# Reading a binding site on arsenate reductase

A glutamate lies close to a cluster of arginines on the surface of arsenate reductase from Pseudomonadota, so anything approaching that spot meets both signs of charge at once. This enzyme was our target, and we faced it with a minibinder of 74 residues.

The target sequence: MSLTIYHNPKCSKSRATLAIIREAGIEPTIVEYLNTPLTVAEIKRLLMESELSPFDAIRKEVDVYQQYIANQTLTDDEIIELIATYPALLNRPFVSGPKGAKLCRPPELVKALL

The starting binder: NNQQGGTPAQRRRRYRRRRANRYYRQAKLMKRALRENGLASLFPHEEDMEDFIEDILDPIDAAIERAEERAEQQ

Backbone model:
Amino acid sequence: MSLTIYHNPKCSKSRATLAIIREAGIEPTIVEYLNTPLTVAEIKRLLMESELSPFDAIRKEVDVYQQYIANQTLTDDEIIELIATYPALLNRPFVSGPKGAKLCRPPELVKALL
Amino acid sequence: NNQQGGTPAQRRRRYRRRRANRYYRQAKLMKRALRENGLASLFPHEEDMEDFIEDILDPIDAAIERAEERAEQQ
Repeated sequence: MSLTIYHNPKCSKSRATLAIIREAGIEPTIVEYLNTPLTVAEIKRLLMESELSPFDAIRKEVDVYQQYIANQTLTDDEIIELIATYPALLNRPFVSGPKGAKLCRPPELVKALL
Repeated sequence: NNQQGGTPAQRRRRYRRRRANRYYRQAKLMKRALRENGLASLFPHEEDMEDFIEDILDPIDAAIERAEERAEQQ
């Protein structure tokens, strides 16, 4: 079984999710998405597999949300482009694998992918 | 339902946006309060403080959504 975690090591939920995966005996592929930003195509696939709209996948407490999204009517594609441009906008952590993908907030949601 | 017209999809988008904008304002107020009370130093990185705030706000946001849904069903 091959899992990928889109990881922010400074985020406690991202660390907790990784710990749950490892406790299940799985070593996931770790993508530090703030350092290696996802492409538009990767973001689209991740959102489709997670069954989330782009708006549901962004962090609403960050300044980038206020600057570019809060007071505008944007299409899903425009939001995806913003995520690719400003990786900190992506909520975390996403985990993907053979059973699909999930935004693991709370971390226990990752169990559905194990 | 917010008294403005539009399709059901348009009304859901407006509700979703208002809810997200409230969340943003609440997060900024909490961050300011932590800083003004000298508590920001409890967090080694800004991301740690933001994650702490999110832990508090996410369940509050969910509870507000449930309360708004109940109010609509009167």

All the structures and outcomes here came from computational prediction, and none was measured. A script chose substitutions in the binder, and each round was compared with the reference, meaning the best design up to then.

At the start, the binder's first helix lay along target F55, K60, Y65 and that glutamate, E61. Its acidic second helix faced target R59, R92 and R105, along with the stretch from K10 to K13.

## The two helices around E61

We began with Y23R+P44G, and the prediction was that binding would probably be unaffected. Binder Y23 had rested against target K60 and E61, and arginine exchanged that packing for a salt bridge to E61, perhaps an even trade. Loop position 44 had no lasting contact either way. The starting design remained the reference.

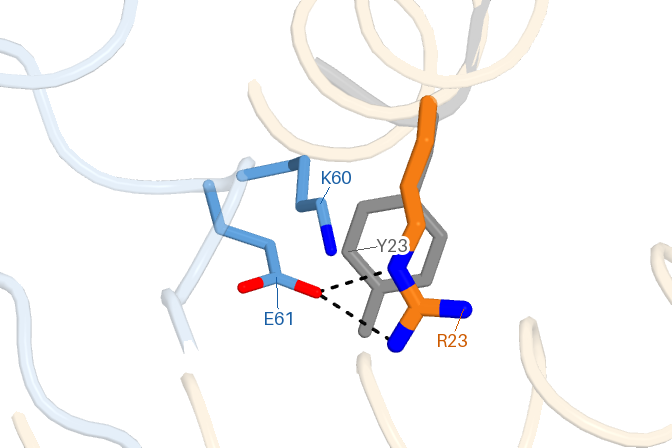
Y23R beside target K60 and E61, with the old side chain in gray, the new one in orange and target residues in blue. The close-ups each come from a single predicted structure, whose polar contacts are dashed; the text goes by what most predictions agree on, which may be fewer bonds.

With H45Q+E54Q, the binder was expected to bind more tightly, and this became the reference. Binder E54 had formed salt bridges with target R59, R92 and R105, but right beside the like charge of E61. Glutamine, similar in size but neutral, hydrogen-bonded to target E61, N91 and R92. Meanwhile binder Q45 gained a hydrogen bond to target K10. Relief of repulsion is an attractive explanation, although this round could not separate the two substitutions.

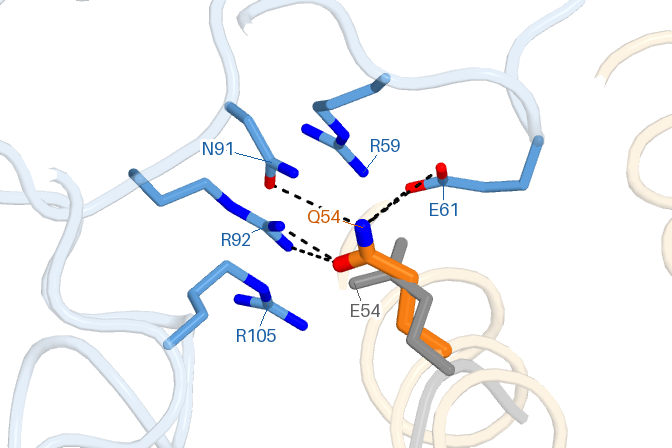
E54Q among target R59, E61, N91, R92 and R105.

The Y23E+D55W variant was predicted to bind far less tightly than the reference. No reliable arrangement of the complex emerged, so we had only the old contacts to reason from. Position 23 had put an acid where tyrosine touched target E61, while position 55 had given up the aspartate that bound target S12 and K13. Either could have been costly.

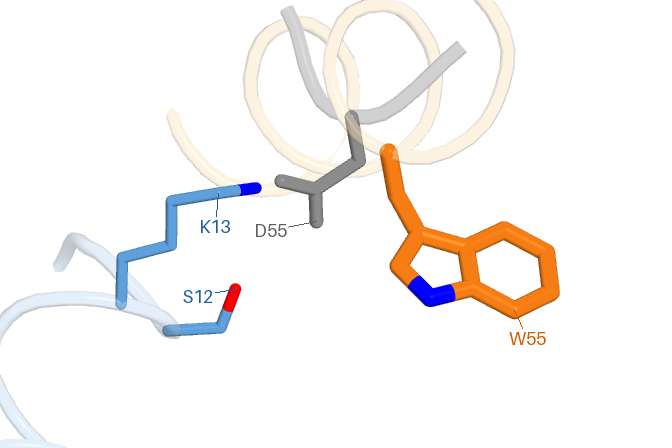
D55W with target S12 and K13.

With M30L+E50L, the modelled binder held the target more firmly, and both substitutions were carried forward. Position 30 stayed out of steady contact. Binder E50 had paired with target R59 while lying against E61; leucine surrendered the salt bridge and kept the packing. Plausibly, this was again a case of E61 preferring an uncharged neighbour, though an indirect contribution from L30 remained possible.

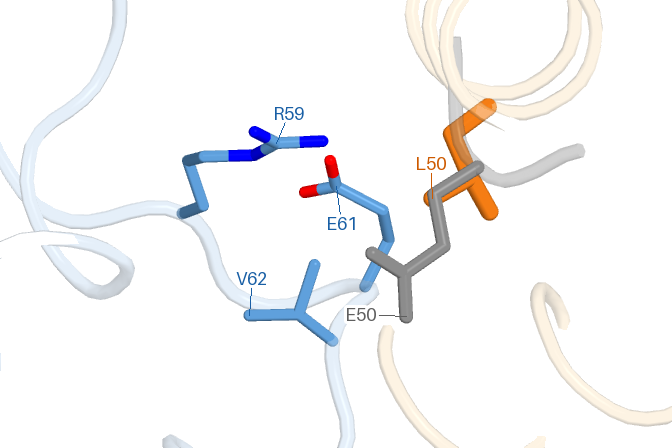
E50L near target R59, E61 and V62.

After Q54W, the interface was plausibly much less stable, and the binder could not be placed with confidence. Glutamine had been hydrogen-bonding to target E61, N91, R92 and R105. A bulky indole, with no good acceptor to offer arginines, probably could neither fit that space nor replace those bonds.

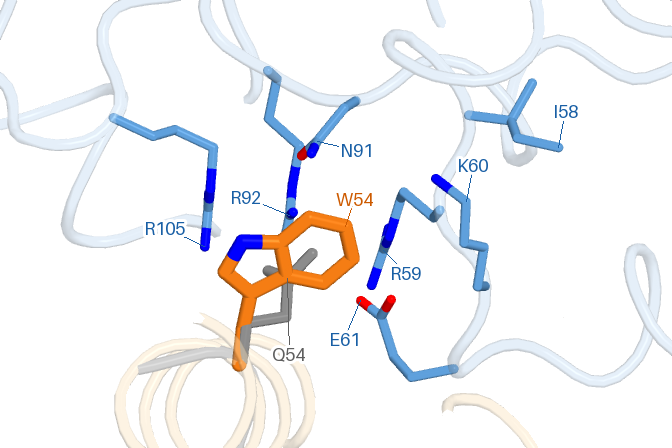
Q54W amid target residues including R59, E61, N91, R92 and R105.

Were L50E+Q54E adopted, binding would probably be severely compromised. These substitutions restored two starting glutamates, and salt bridges returned, from E50 to target R59 and from E54 to all three arginines. But both acids also sat close to target E61. Repulsion, and the cost of stripping water from crowded charges, may have outweighed the attraction.

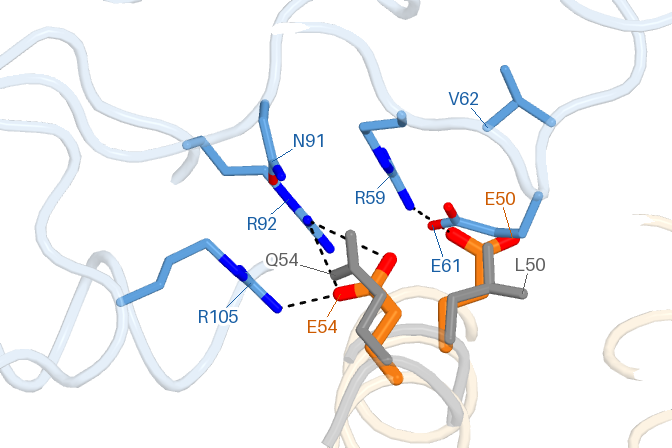
L50E+Q54E around target R59, E61, R92 and R105.

## The first helix and the K10 loop

With A20Q, the binder was expected to bind much less tightly. Alanine had nestled against target F55, K60 and Y65. Glutamine kept those neighbours and even added a hydrogen bond to the F55 backbone, but binder N21, Y23 and Y24 each lost a contact. The longer side chain seemed to prop the helix away from the surface.

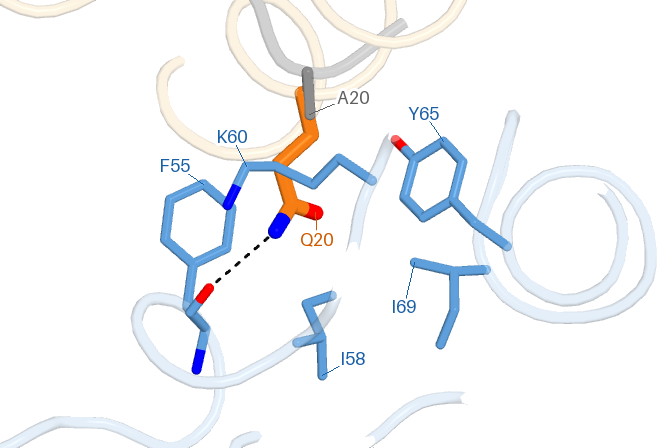
A20Q against target F55, K60 and Y65.

The Y24Q+Q45L variant was predicted to bind less tightly than the reference. Binder Y24 had spread across target K60, E61, V62, Y65 and Q66, and hydrogen-bonded to D63. Glutamine bonded to Q66 but otherwise touched only K60 and Y65. Since L45 still lay against target K10, the lost ring was the likelier cause, though it was not isolated.

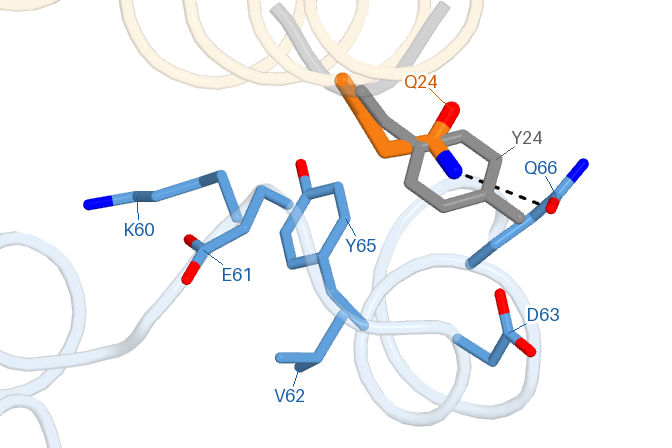
Y24Q along target K60, E61, V62, D63, Y65 and Q66.

With D48Y, the modelled binder gripped the target more firmly, giving us a new reference. Aspartate had made a salt bridge with target R15 and a hydrogen bond to the S12 backbone. Tyrosine instead leaned on target K10, whose long hydrocarbon stem suits an aromatic ring. Binder R17 and Q45 also regained hydrogen bonds, so the benefit may have included a better seating of the whole binder.

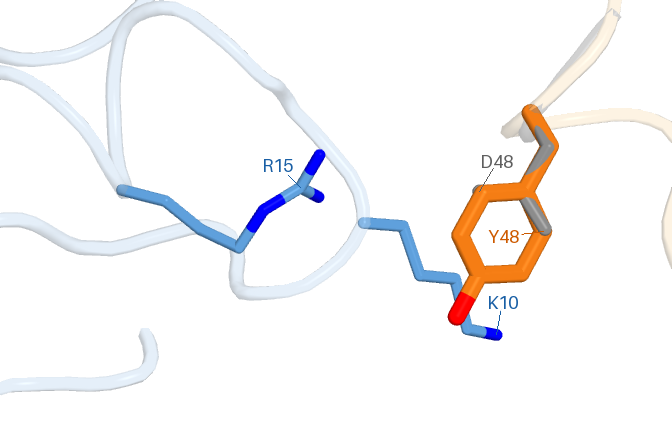
D48Y near target K10 and R15, with the old binder laid onto the new pose.

After Y24H, the interface was plausibly as stable as before, and the reference kept its tyrosine. Histidine lost the bond to target D63, but lay against Y65 and Q66 and hydrogen-bonded to the K60 backbone. A smaller flat ring with a new anchor was apparently enough.

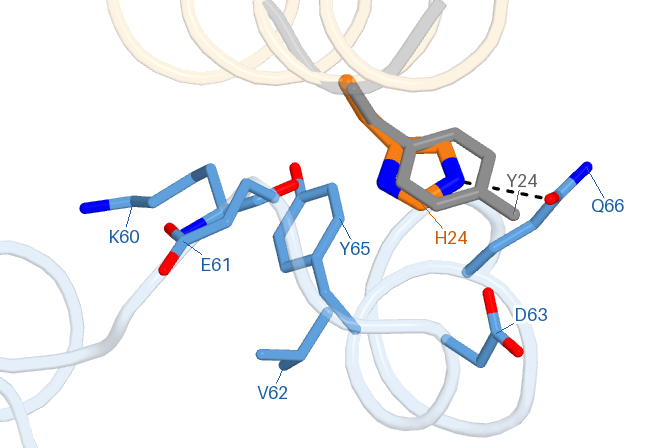
Y24H beside target K60, D63, Y65 and Q66.

## The arginine cluster and its flanks

Were Q54T+D58E adopted, binding would probably suffer badly. The prediction gave no trustworthy complex to inspect. Threonine, short and branched, may have been unable to reach target N91, R92 and R105 as glutamine had. Lengthening binder D58 might also have disturbed its salt bridge to R105.

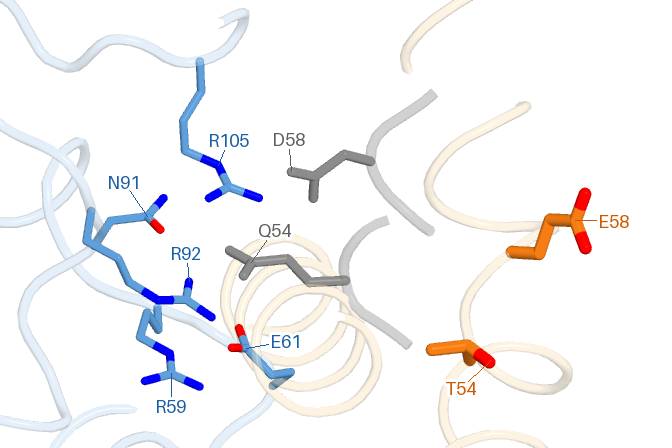
Q54T+D58E near target N91, R92 and R105, with the variant laid onto the earlier design's pose.

With Y23F, the binder was expected to bind about as tightly, so the reference stood. Phenylalanine covered target K60 and E61 just as tyrosine had, suggesting that the hydroxyl contributed little.

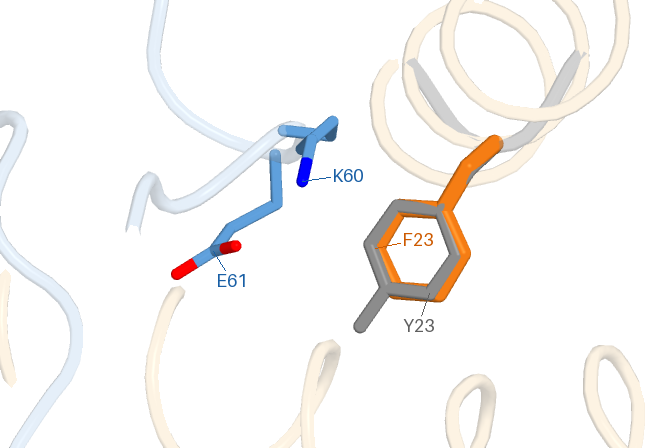
Y23F against target K60 and E61.

The K31R+D55N variant was predicted to bind far more weakly, and its position on the target was left uncertain. Binder K31 had only grazed target D63, whereas D55 had a hydrogen bond to S12 and a salt bridge to K13. Asparagine keeps the shape and removes the charge, making that bridge the main suspect. Both replacements of D55, however, came with a second substitution.

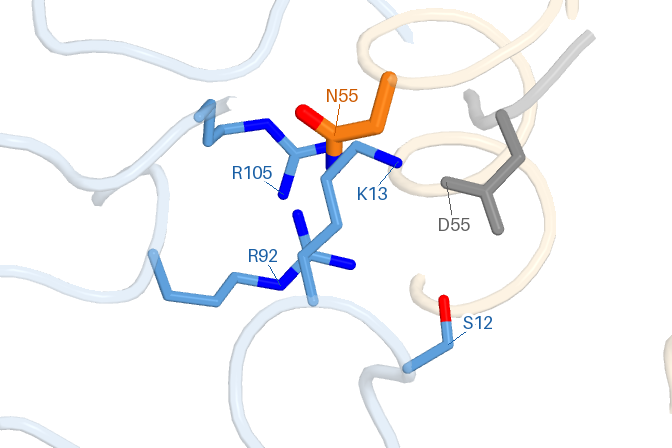
D55N near target S12 and K13, with the variant laid onto the earlier design's pose.

## Along the first helix and its loop

With A20G+K31D, the modelled binder held the target just as firmly, and neither substitution was kept. Glycine only brushed target K60 and Y65, and D31 made no lasting contact. Binder N21 gained a backbone hydrogen bond with target Y65, and K28 a salt bridge with D63, possibly compensating. Position 20 seemed to tolerate shrinking much better than growing.

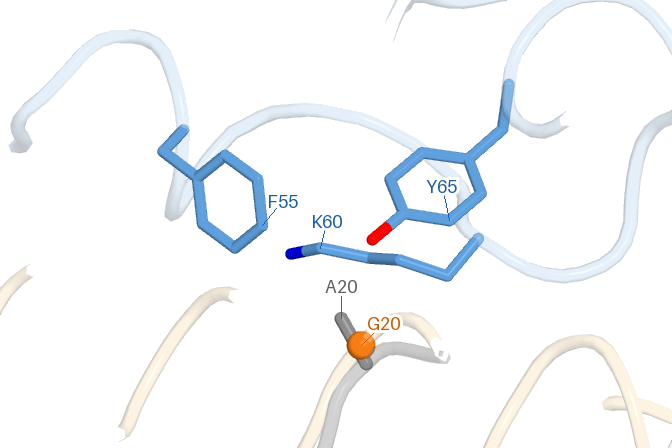
A20G facing target F55, K60 and Y65.

After Y24R+K31L, the interface was plausibly far less stable. Of tyrosine's broad footprint, arginine kept only target K60, finding no salt bridge with nearby E61 or D63. L31 stayed clear of the target. Binder R17 also lost its bonds to the backbone of target I69 and A70, hinting that the helix shifted without a ring at position 24.

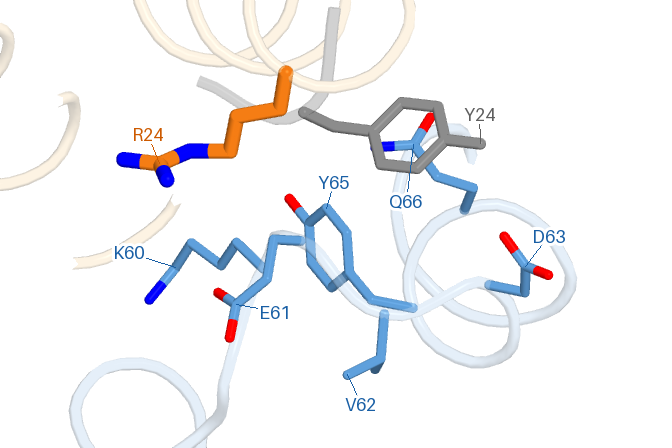
Y24R among target K60, E61, D63, Y65 and Q66.

Were Y15R+Q45H adopted, binding would probably be unchanged, and the reference stayed as it was. Binder position 15 had no steady partner before or after. Histidine still touched target K10 but dropped the hydrogen bond. That bond looked dispensable, which pointed toward E54Q as the more useful half of H45Q+E54Q.

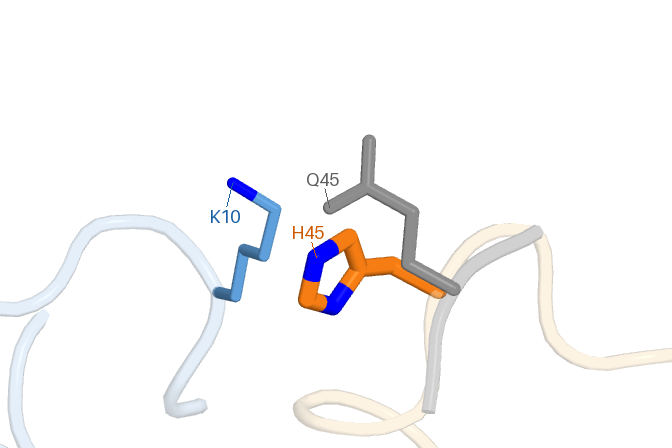
Q45H next to target K10.

## The middle of the second helix

With Y48D+Q54E, the binder was expected to bind far less tightly. D48 scarcely reached target K10, where the ring had rested. E54 again bridged target R59, R92 and R105, and again crowded E61. Two earlier substitutions were undone together, so their shares were uncertain, but the restored salt bridges evidently did not make up the loss.

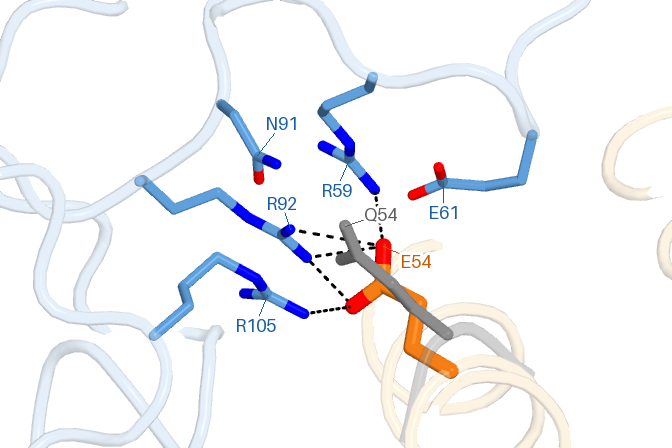
Q54E among target R59, E61, N91, R92 and R105.

The Y23R+D51N variant was predicted to bind much more weakly than the reference. Binder R23 kept the packing against target K60 and E61 and added a salt bridge to E61. Binder D51 had touched target C11, hydrogen-bonded to the side chain and backbone of S12, and paired with R92. Asparagine stayed by C11 but bonded instead to R59, R92 and the K10 backbone, while binder E47 and Q54 lost contacts. Because Y23R had been tolerated earlier, the missing carboxylate was the likelier cause.

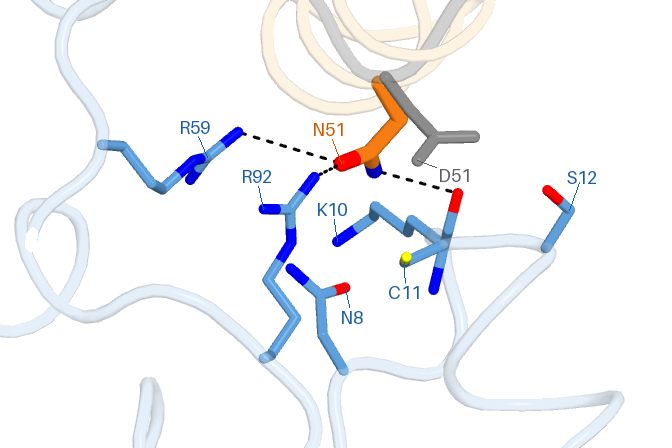
D51N among target K10, C11, S12, R59 and R92.

With R13Q+D51K, the modelled binder held the target far less firmly, and no dependable complex was found. Binder R13 had been only marginally in touch with target T73. Lysine at position 51 put a positive charge where an acid had engaged target S12 and R92, which probably explained more of the loss.

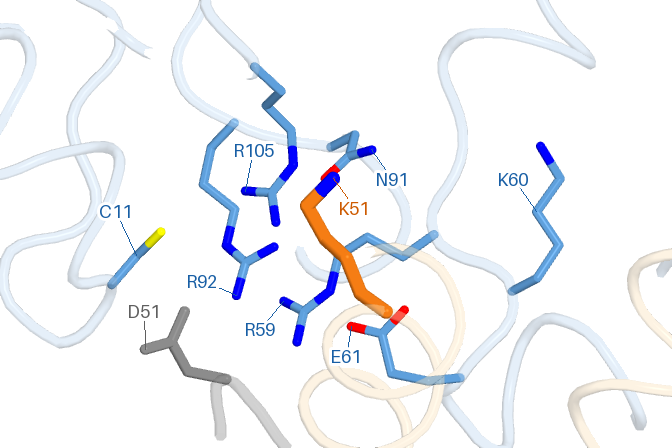
D51K near target C11, R59 and R92, with the variant laid onto the earlier design's pose.

## The whole interface

The best design overall was the reference established by D48Y, carrying M30L+H45Q+D48Y+E50L+E54Q. It was predicted to bind far better than the start, with a confidently modelled interface.

Its sequence: NNQQGGTPAQRRRRYRRRRANRYYRQAKLLKRALRENGLASLFPQEEYMLDFIQDILDPIDAAIERAEERAEQQ

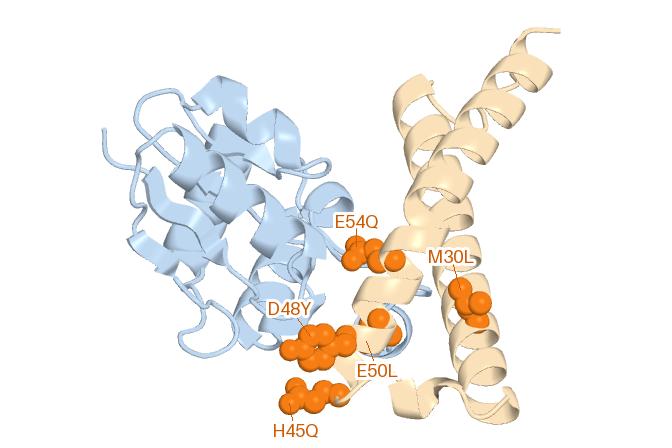
The final complex, with the target in pale blue, the binder in pale orange and side chains that differ from the start as orange spheres.

So what did this target want? On the first helix, the predictions favored a small residue at binder position 20, against target F55, K60 and Y65, and a flat ring at 24, either tyrosine or histidine. Position 23 was more forgiving, accepting phenylalanine and, in one pairing, arginine. Binder R17 and N21 supplied hydrogen bonds around target A70, though neither was varied.

On the second helix, the predictions favored placing charge selectively. Beside target E61, that meant neutral residues: leucine at 50, and glutamine at 54 to hydrogen-bond with N91, R92 and R105. Toward target S12, K13 and R92, it meant keeping the aspartates at 51 and 55, although that evidence came from paired substitutions. Target K10 was best met by tyrosine at 48, with latitude at 45.

The predictions argued against bulk at 20, a flexible chain in place of the ring at 24, a much larger or shorter residue at 54, and acids crowded against E61, however inviting the neighbouring arginines looked.